Interviewer: The target is a TubC N-terminal docking domain-containing protein from unclassified Autographiviridae.

Target sequence: MITQKDLFARVQALGLTIRKTEGGDYRIAYPFPPGGPLPMRHALKIKERIEAMAAYTDDRDDAYGTAIHMSKPAAVAAAHKALLAAG

Starting nanobody, numbered sequentially along the chain: EVQLVESGGGVVQPGGSLRLSCVASRITSSIFNLAWYRQTPGNQRDWLATIYSDGYTHYADSVKGRFTVSRDNAKNTVYLQMNSLRPEDTALYYCRDIRGLYWGQGTLVTVSS

Designer: The structures and effects we discuss are a model's predictions, plausible but not confirmed by measurement.

Interviewer: What happens with the binder mutations I31L in CDR1, and Y52W and H58Y in CDR2?

Designer: Predicted binding is stronger, and this variant becomes the parent sequence. W52 gives up tyrosine's hydrogen bond to target T66, but covers more of that helix, touching T66 and M70 as well as H69. Y58 keeps histidine's contacts with target D62 and G65 and adds hydrogen bonds to T66. Position 31 has no steady contact either way. The larger aromatics probably fit the helix better, though no mutation can be credited alone.

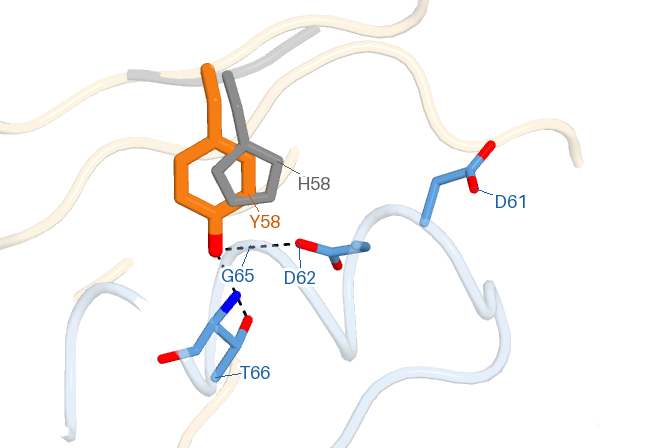
H58Y near target D61, D62, G65 and T66, with the old side chain gray, the new one orange and target residues blue. In every panel, a dashed line is a polar contact in that particular model; a bond that most other predictions lack is treated as absent in the text.

Interviewer: How about I98Q and L101R, both in CDR3?

Designer: The ranking is about the same, so the parent sequence stays. Q98 keeps the backbone hydrogen bond to target Y56, trades contact with A55 for Y56, and adds hydrogen bonds to T57 and D62. Binder R101 and R99 now reach target Y56 and M53 respectively, but framework W47 loses its hydrogen bond to target D62. Extra contacts need not mean a net gain.

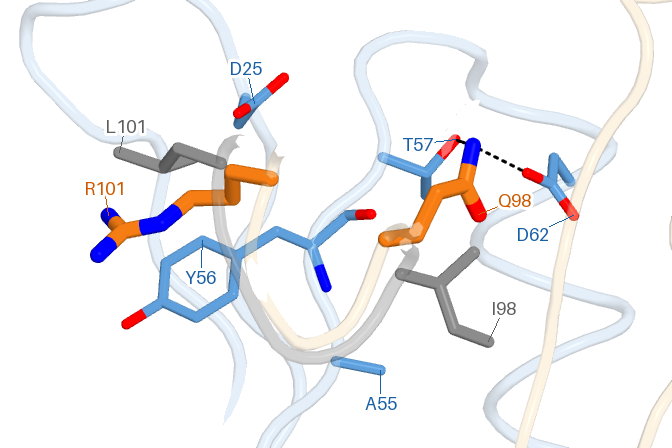
I98Q and L101R with target D25, A55, Y56, T57 and D62.

Interviewer: And W52S together with I98V?

Designer: That variant is far less likely to bind, by the model, which cannot place it reliably. In the parent sequence, W52 lies against the target helix and I98 against target A55. Shrinking both plausibly removes too much nonpolar surface.

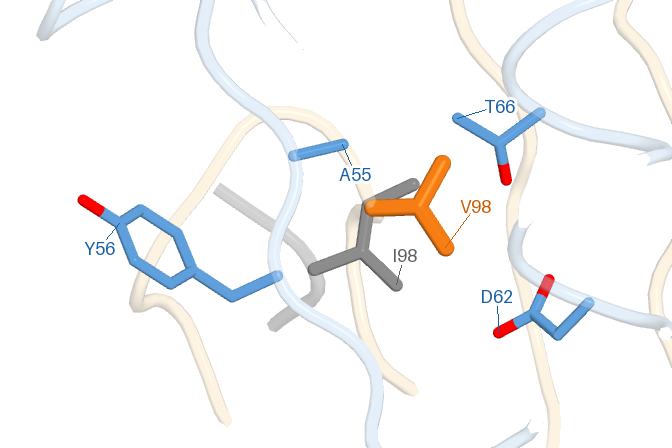
I98V beside target A55, Y56, D62 and T66.

Interviewer: What if I98Q is paired with N33L in CDR1?

Designer: The pair is expected to help, and both mutations are carried forward. N33 has no steady partner, whereas L33 rests against target A55. Q98 again leaves A55 for target Y56, keeps its backbone bond and hydrogen-bonds to D62. Framework Y37 also settles against target D58, and binder R99 bonds to the backbone of target M53. Leucine may take over the nonpolar contact that glutamine abandons.

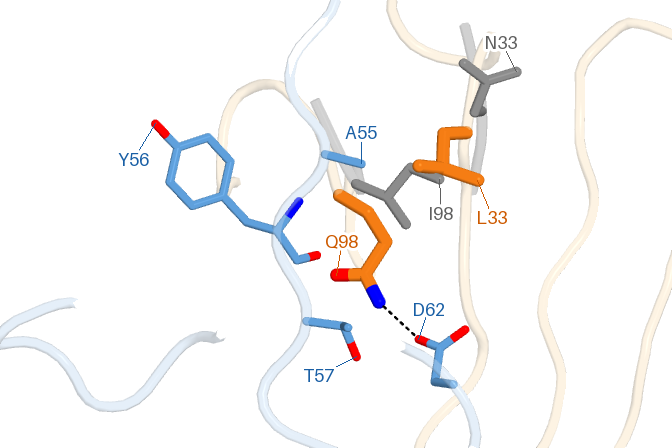
I98Q and N33L with target A55, Y56, T57 and D62.

Interviewer: What do T50N and D54S in CDR2 do alongside R96L in CDR3?

Designer: They are predicted to be very harmful, and no dependable binding arrangement emerges. The parent sequence has hydrogen bonds from T50 to target D62 and from D54 to target H69, plus a salt bridge from R96 to target D25. Disturbing these polar pairings probably explains the drop, but their shares cannot be separated here.

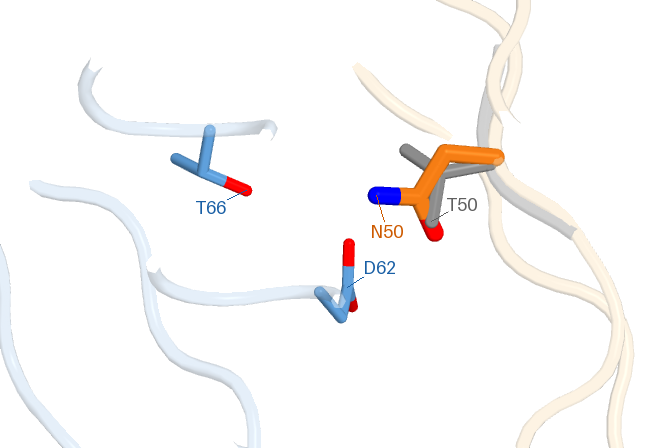
T50N near target D62 and T66, with the variant laid onto the parent sequence's pose.

Interviewer: How does the combination of L33F, D54Y and R96I fare?

Designer: It ranks far lower, again with no clear placement. Isoleucine cannot replace arginine's charge opposite target D25, and the new rings may be too bulky where L33 meets target A55 and D54 meets target H69. Any of these could contribute.

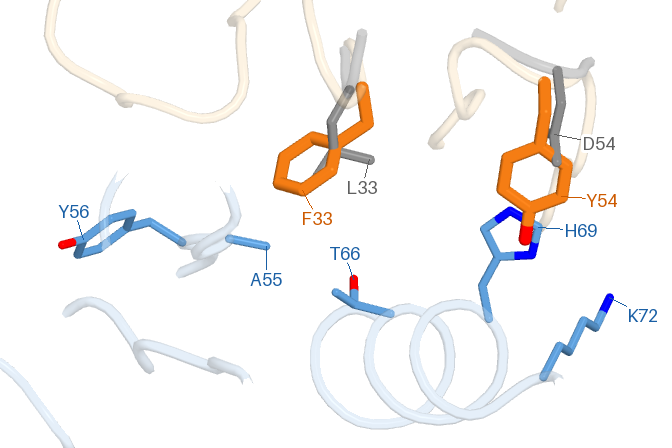
L33F and D54Y laid onto the parent sequence's pose, with target A55, Y56, T66, H69 and K72.

Interviewer: What about W52Y with L101R?

Designer: Predicted binding is weaker, so the pair is not kept. Y52 hydrogen-bonds to target T66 and still touches H69, but lacks tryptophan's contact with M70. Binder Y58 loses its hydrogen bonds to target D62 and the T66 backbone, and binder W47 loses contact with target D61. Position 101, which by now touches target Y56 as leucine, does so as arginine too.

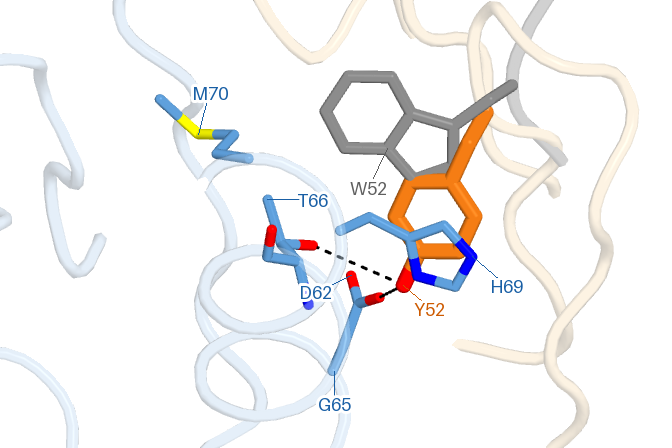
W52Y beside target D62, G65, T66, H69 and M70.

Interviewer: And L101R by itself?

Designer: It ranks higher and joins the parent sequence. Both side chains lie against target Y56, so the contacts do not explain the gain. Two comparisons are instructive, though. The previous variant differs from this one only by W52Y, which marks that mutation as harmful, perhaps because broad packing matters more there than hydrogen bonds. The earlier I98Q and L101R variant lacks only N33L, so L33 is predicted to be helpful in this setting.

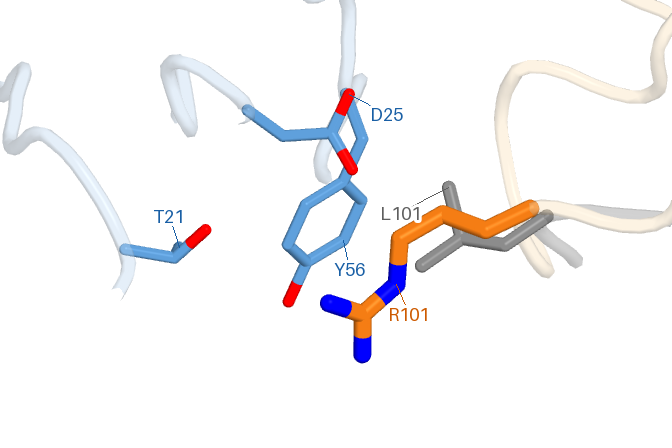
L101R with target T21, D25 and Y56.

Interviewer: Staying in CDR3, what does R99L do?

Designer: It is expected to hurt a great deal. R99 lies against target M53 and hydrogen-bonds to the backbone of M53 and A54, where a helix gives way to a loop. Leucine touches target A55 instead, and its side chain cannot donate hydrogen bonds. That loss probably outweighs a new bond from binder R96 to the backbone of target Y56.

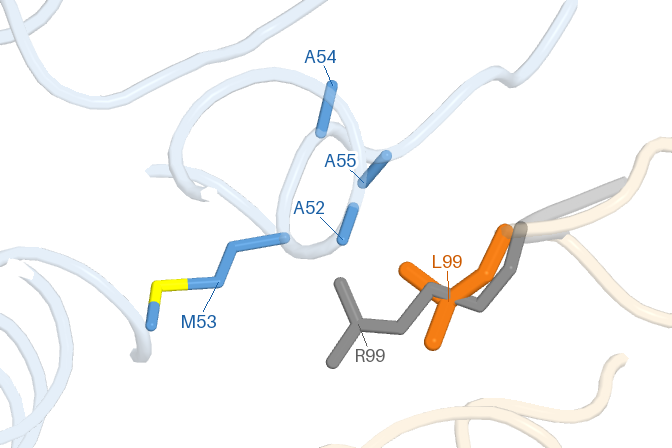
R99L near target A52, M53, A54 and A55.

Interviewer: What is the prediction for L34V in CDR1?

Designer: It is predicted to be harmless, but brings no gain and is not kept. Neither residue makes steady contact with the target, which fits an unchanged ranking.

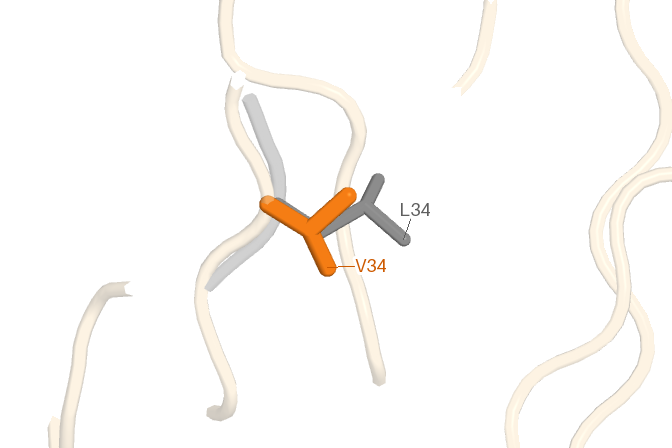
L34V, with no target residue close enough to be drawn.

Interviewer: And Y58N in CDR2?

Designer: Predicted binding is about unchanged, and Y58 stays. Tyrosine hydrogen-bonds to target D62 and T66 and lies against D62 and G65, while asparagine only grazes D61, D62 and G65. The contacts do not explain this tolerance, and it cautions against crediting H58Y for the first gain.

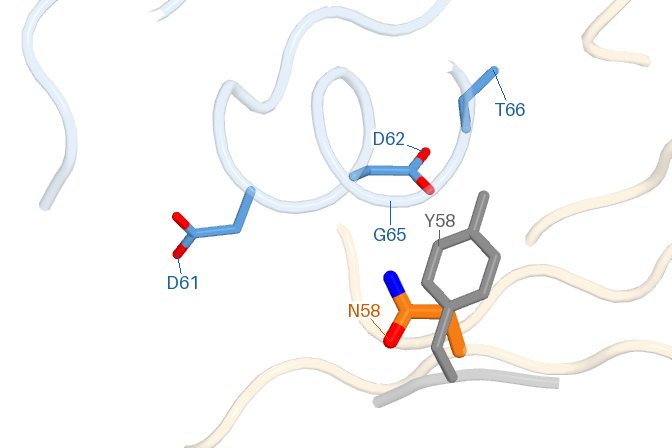
Y58N beside target D61, D62, G65 and T66.

Interviewer: What happens with R96L alone?

Designer: By the model, it is much less likely to bind. The salt bridge to target D25 disappears, and leucine finds no steady partner. Other binder contacts go too: L33 with target A55, Q98's hydrogen bond to D62, and R99's to the M53 backbone. Binder F32 gains contact with target M53. The charge pair seems to hold the surrounding interface in place, and its loss may have contributed in both earlier variants that replace R96.

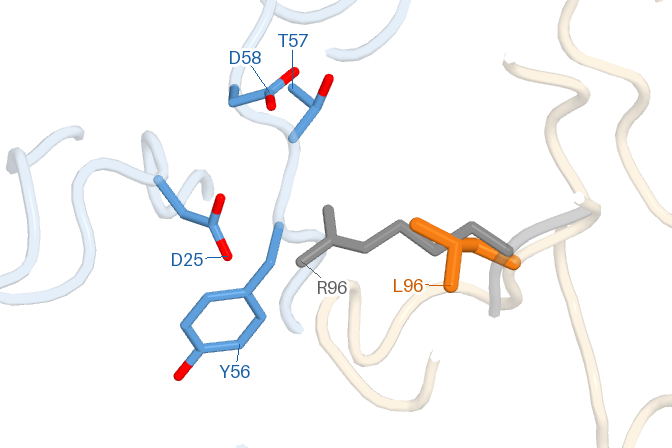
R96L with target D25, Y56, T57 and D58.

Interviewer: How do D54N, Y58N and R99V do together?

Designer: Predicted binding is far weaker. All three positions trade hydrogen bonds for glancing contacts: N54 with target H69, N58 around target D62, and V99 with target A52, A54 and Y56. Since Y58N alone is tolerated and R99L is not, losing R99 is a likely cause, though D54N may add to it.

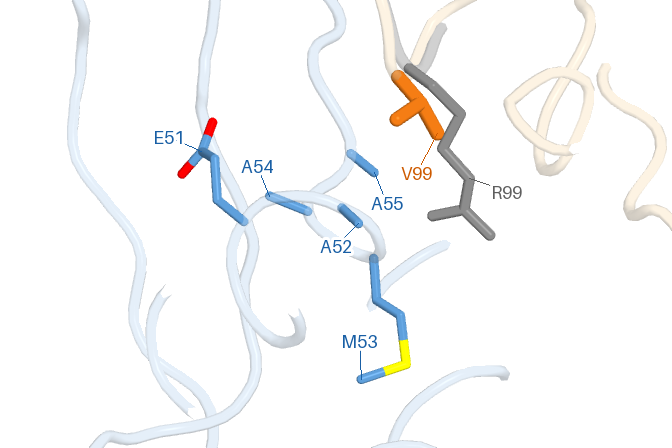
R99V near target E51, A52, M53, A54 and A55.

Interviewer: What about W52H, Q98Y and R99H?

Designer: This variant ranks far lower, and its position on the target is uncertain. Histidine offers less surface than W52 for the target helix and less reach than R99 toward the target backbone. Tyrosine may not fit where Q98 bonds to target D62. None of these explanations is isolated.

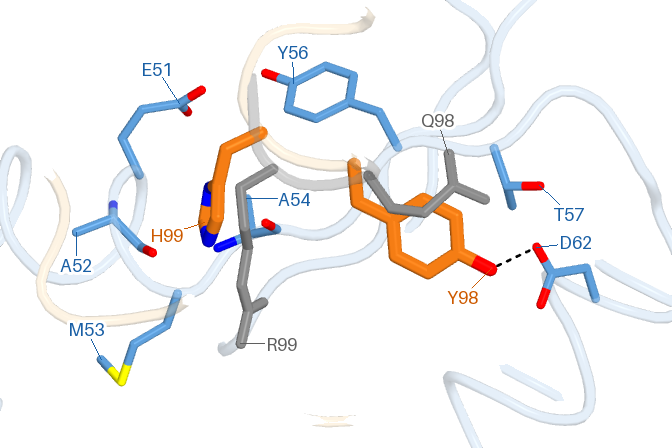
Q98Y and R99H with target E51, A52, M53, A54, Y56, T57 and D62.

Interviewer: What does D54Q do in CDR2?

Designer: It is expected to hurt. D54 hydrogen-bonds to target H69, which glutamine merely brushes. Aspartate's shorter reach or its negative charge probably suits that histidine better.

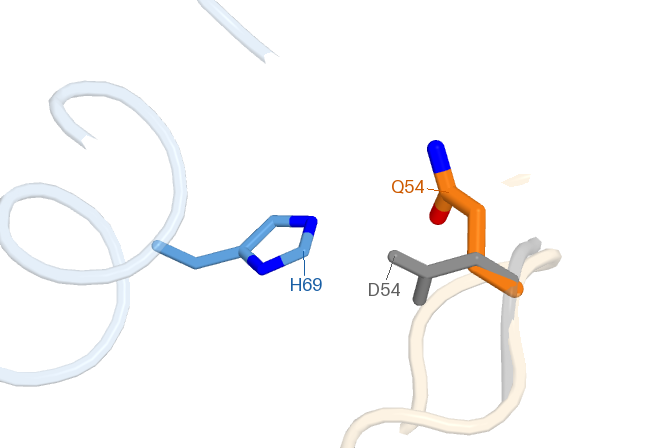
D54Q beside target H69.

Interviewer: And W52Y combined with Q98G?

Designer: The pair is predicted to be very harmful, leaving no trustworthy model of the complex. W52Y already appears costly on the target helix. Glycine removes the side chain that bonds to target D62, and its flexibility may loosen the backbone pairing with target Y56.

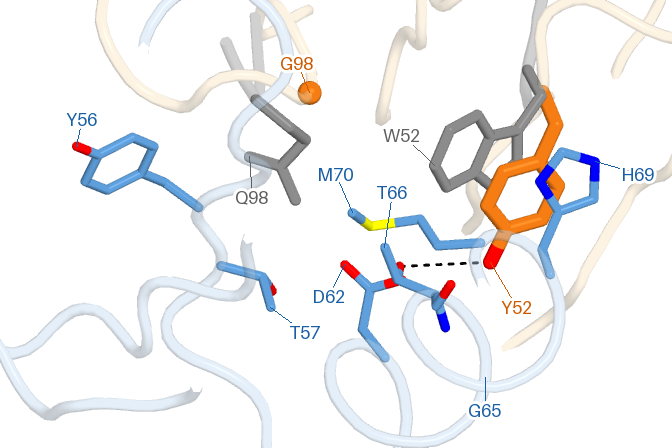
W52Y and Q98G with target Y56, T57, D62, G65, T66, H69 and M70.

Interviewer: Which design ranks highest overall?

Designer: The one carrying I31L, N33L, Y52W, H58Y, I98Q and L101R. Its predicted binding is far stronger than the starting nanobody's, and its interface is modelled with confidence.

Final sequence: EVQLVESGGGVVQPGGSLRLSCVASRITSSLFLLAWYRQTPGNQRDWLATIWSDGYTYYADSVKGRFTVSRDNAKNTVYLQMNSLRPEDTALYYCRDQRGRYWGQGTLVTVSS

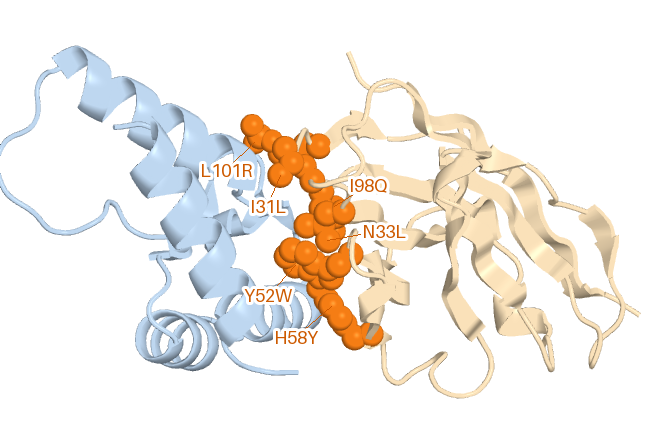
The whole final complex, with the target pale blue, the binder pale orange and side chains that differ from the start as orange spheres.

Interviewer: What does this target want from a binder?

Designer: In CDR3, the predictions most clearly favor arginine at 96, paired with target D25, and at 99, bonding to the backbone of target M53 and A54. Along the target strand, they favor leucine at 33 against A55 and arginine at 101 against Y56, alongside glutamine at 98, which links to the Y56 backbone and to D62.

On the target helix, they favor a broad tryptophan at 52 over T66, H69 and M70, and a short, acidic aspartate at 54 beside H69. Binder Y37, W47, T50 and Y56 also make contacts, but none is varied alone. Position 58 accepts tyrosine or asparagine, and 34 leucine or valine. The predictions argue against nonpolar replacements for R96 or R99, smaller side chains at 52, and glutamine at 54.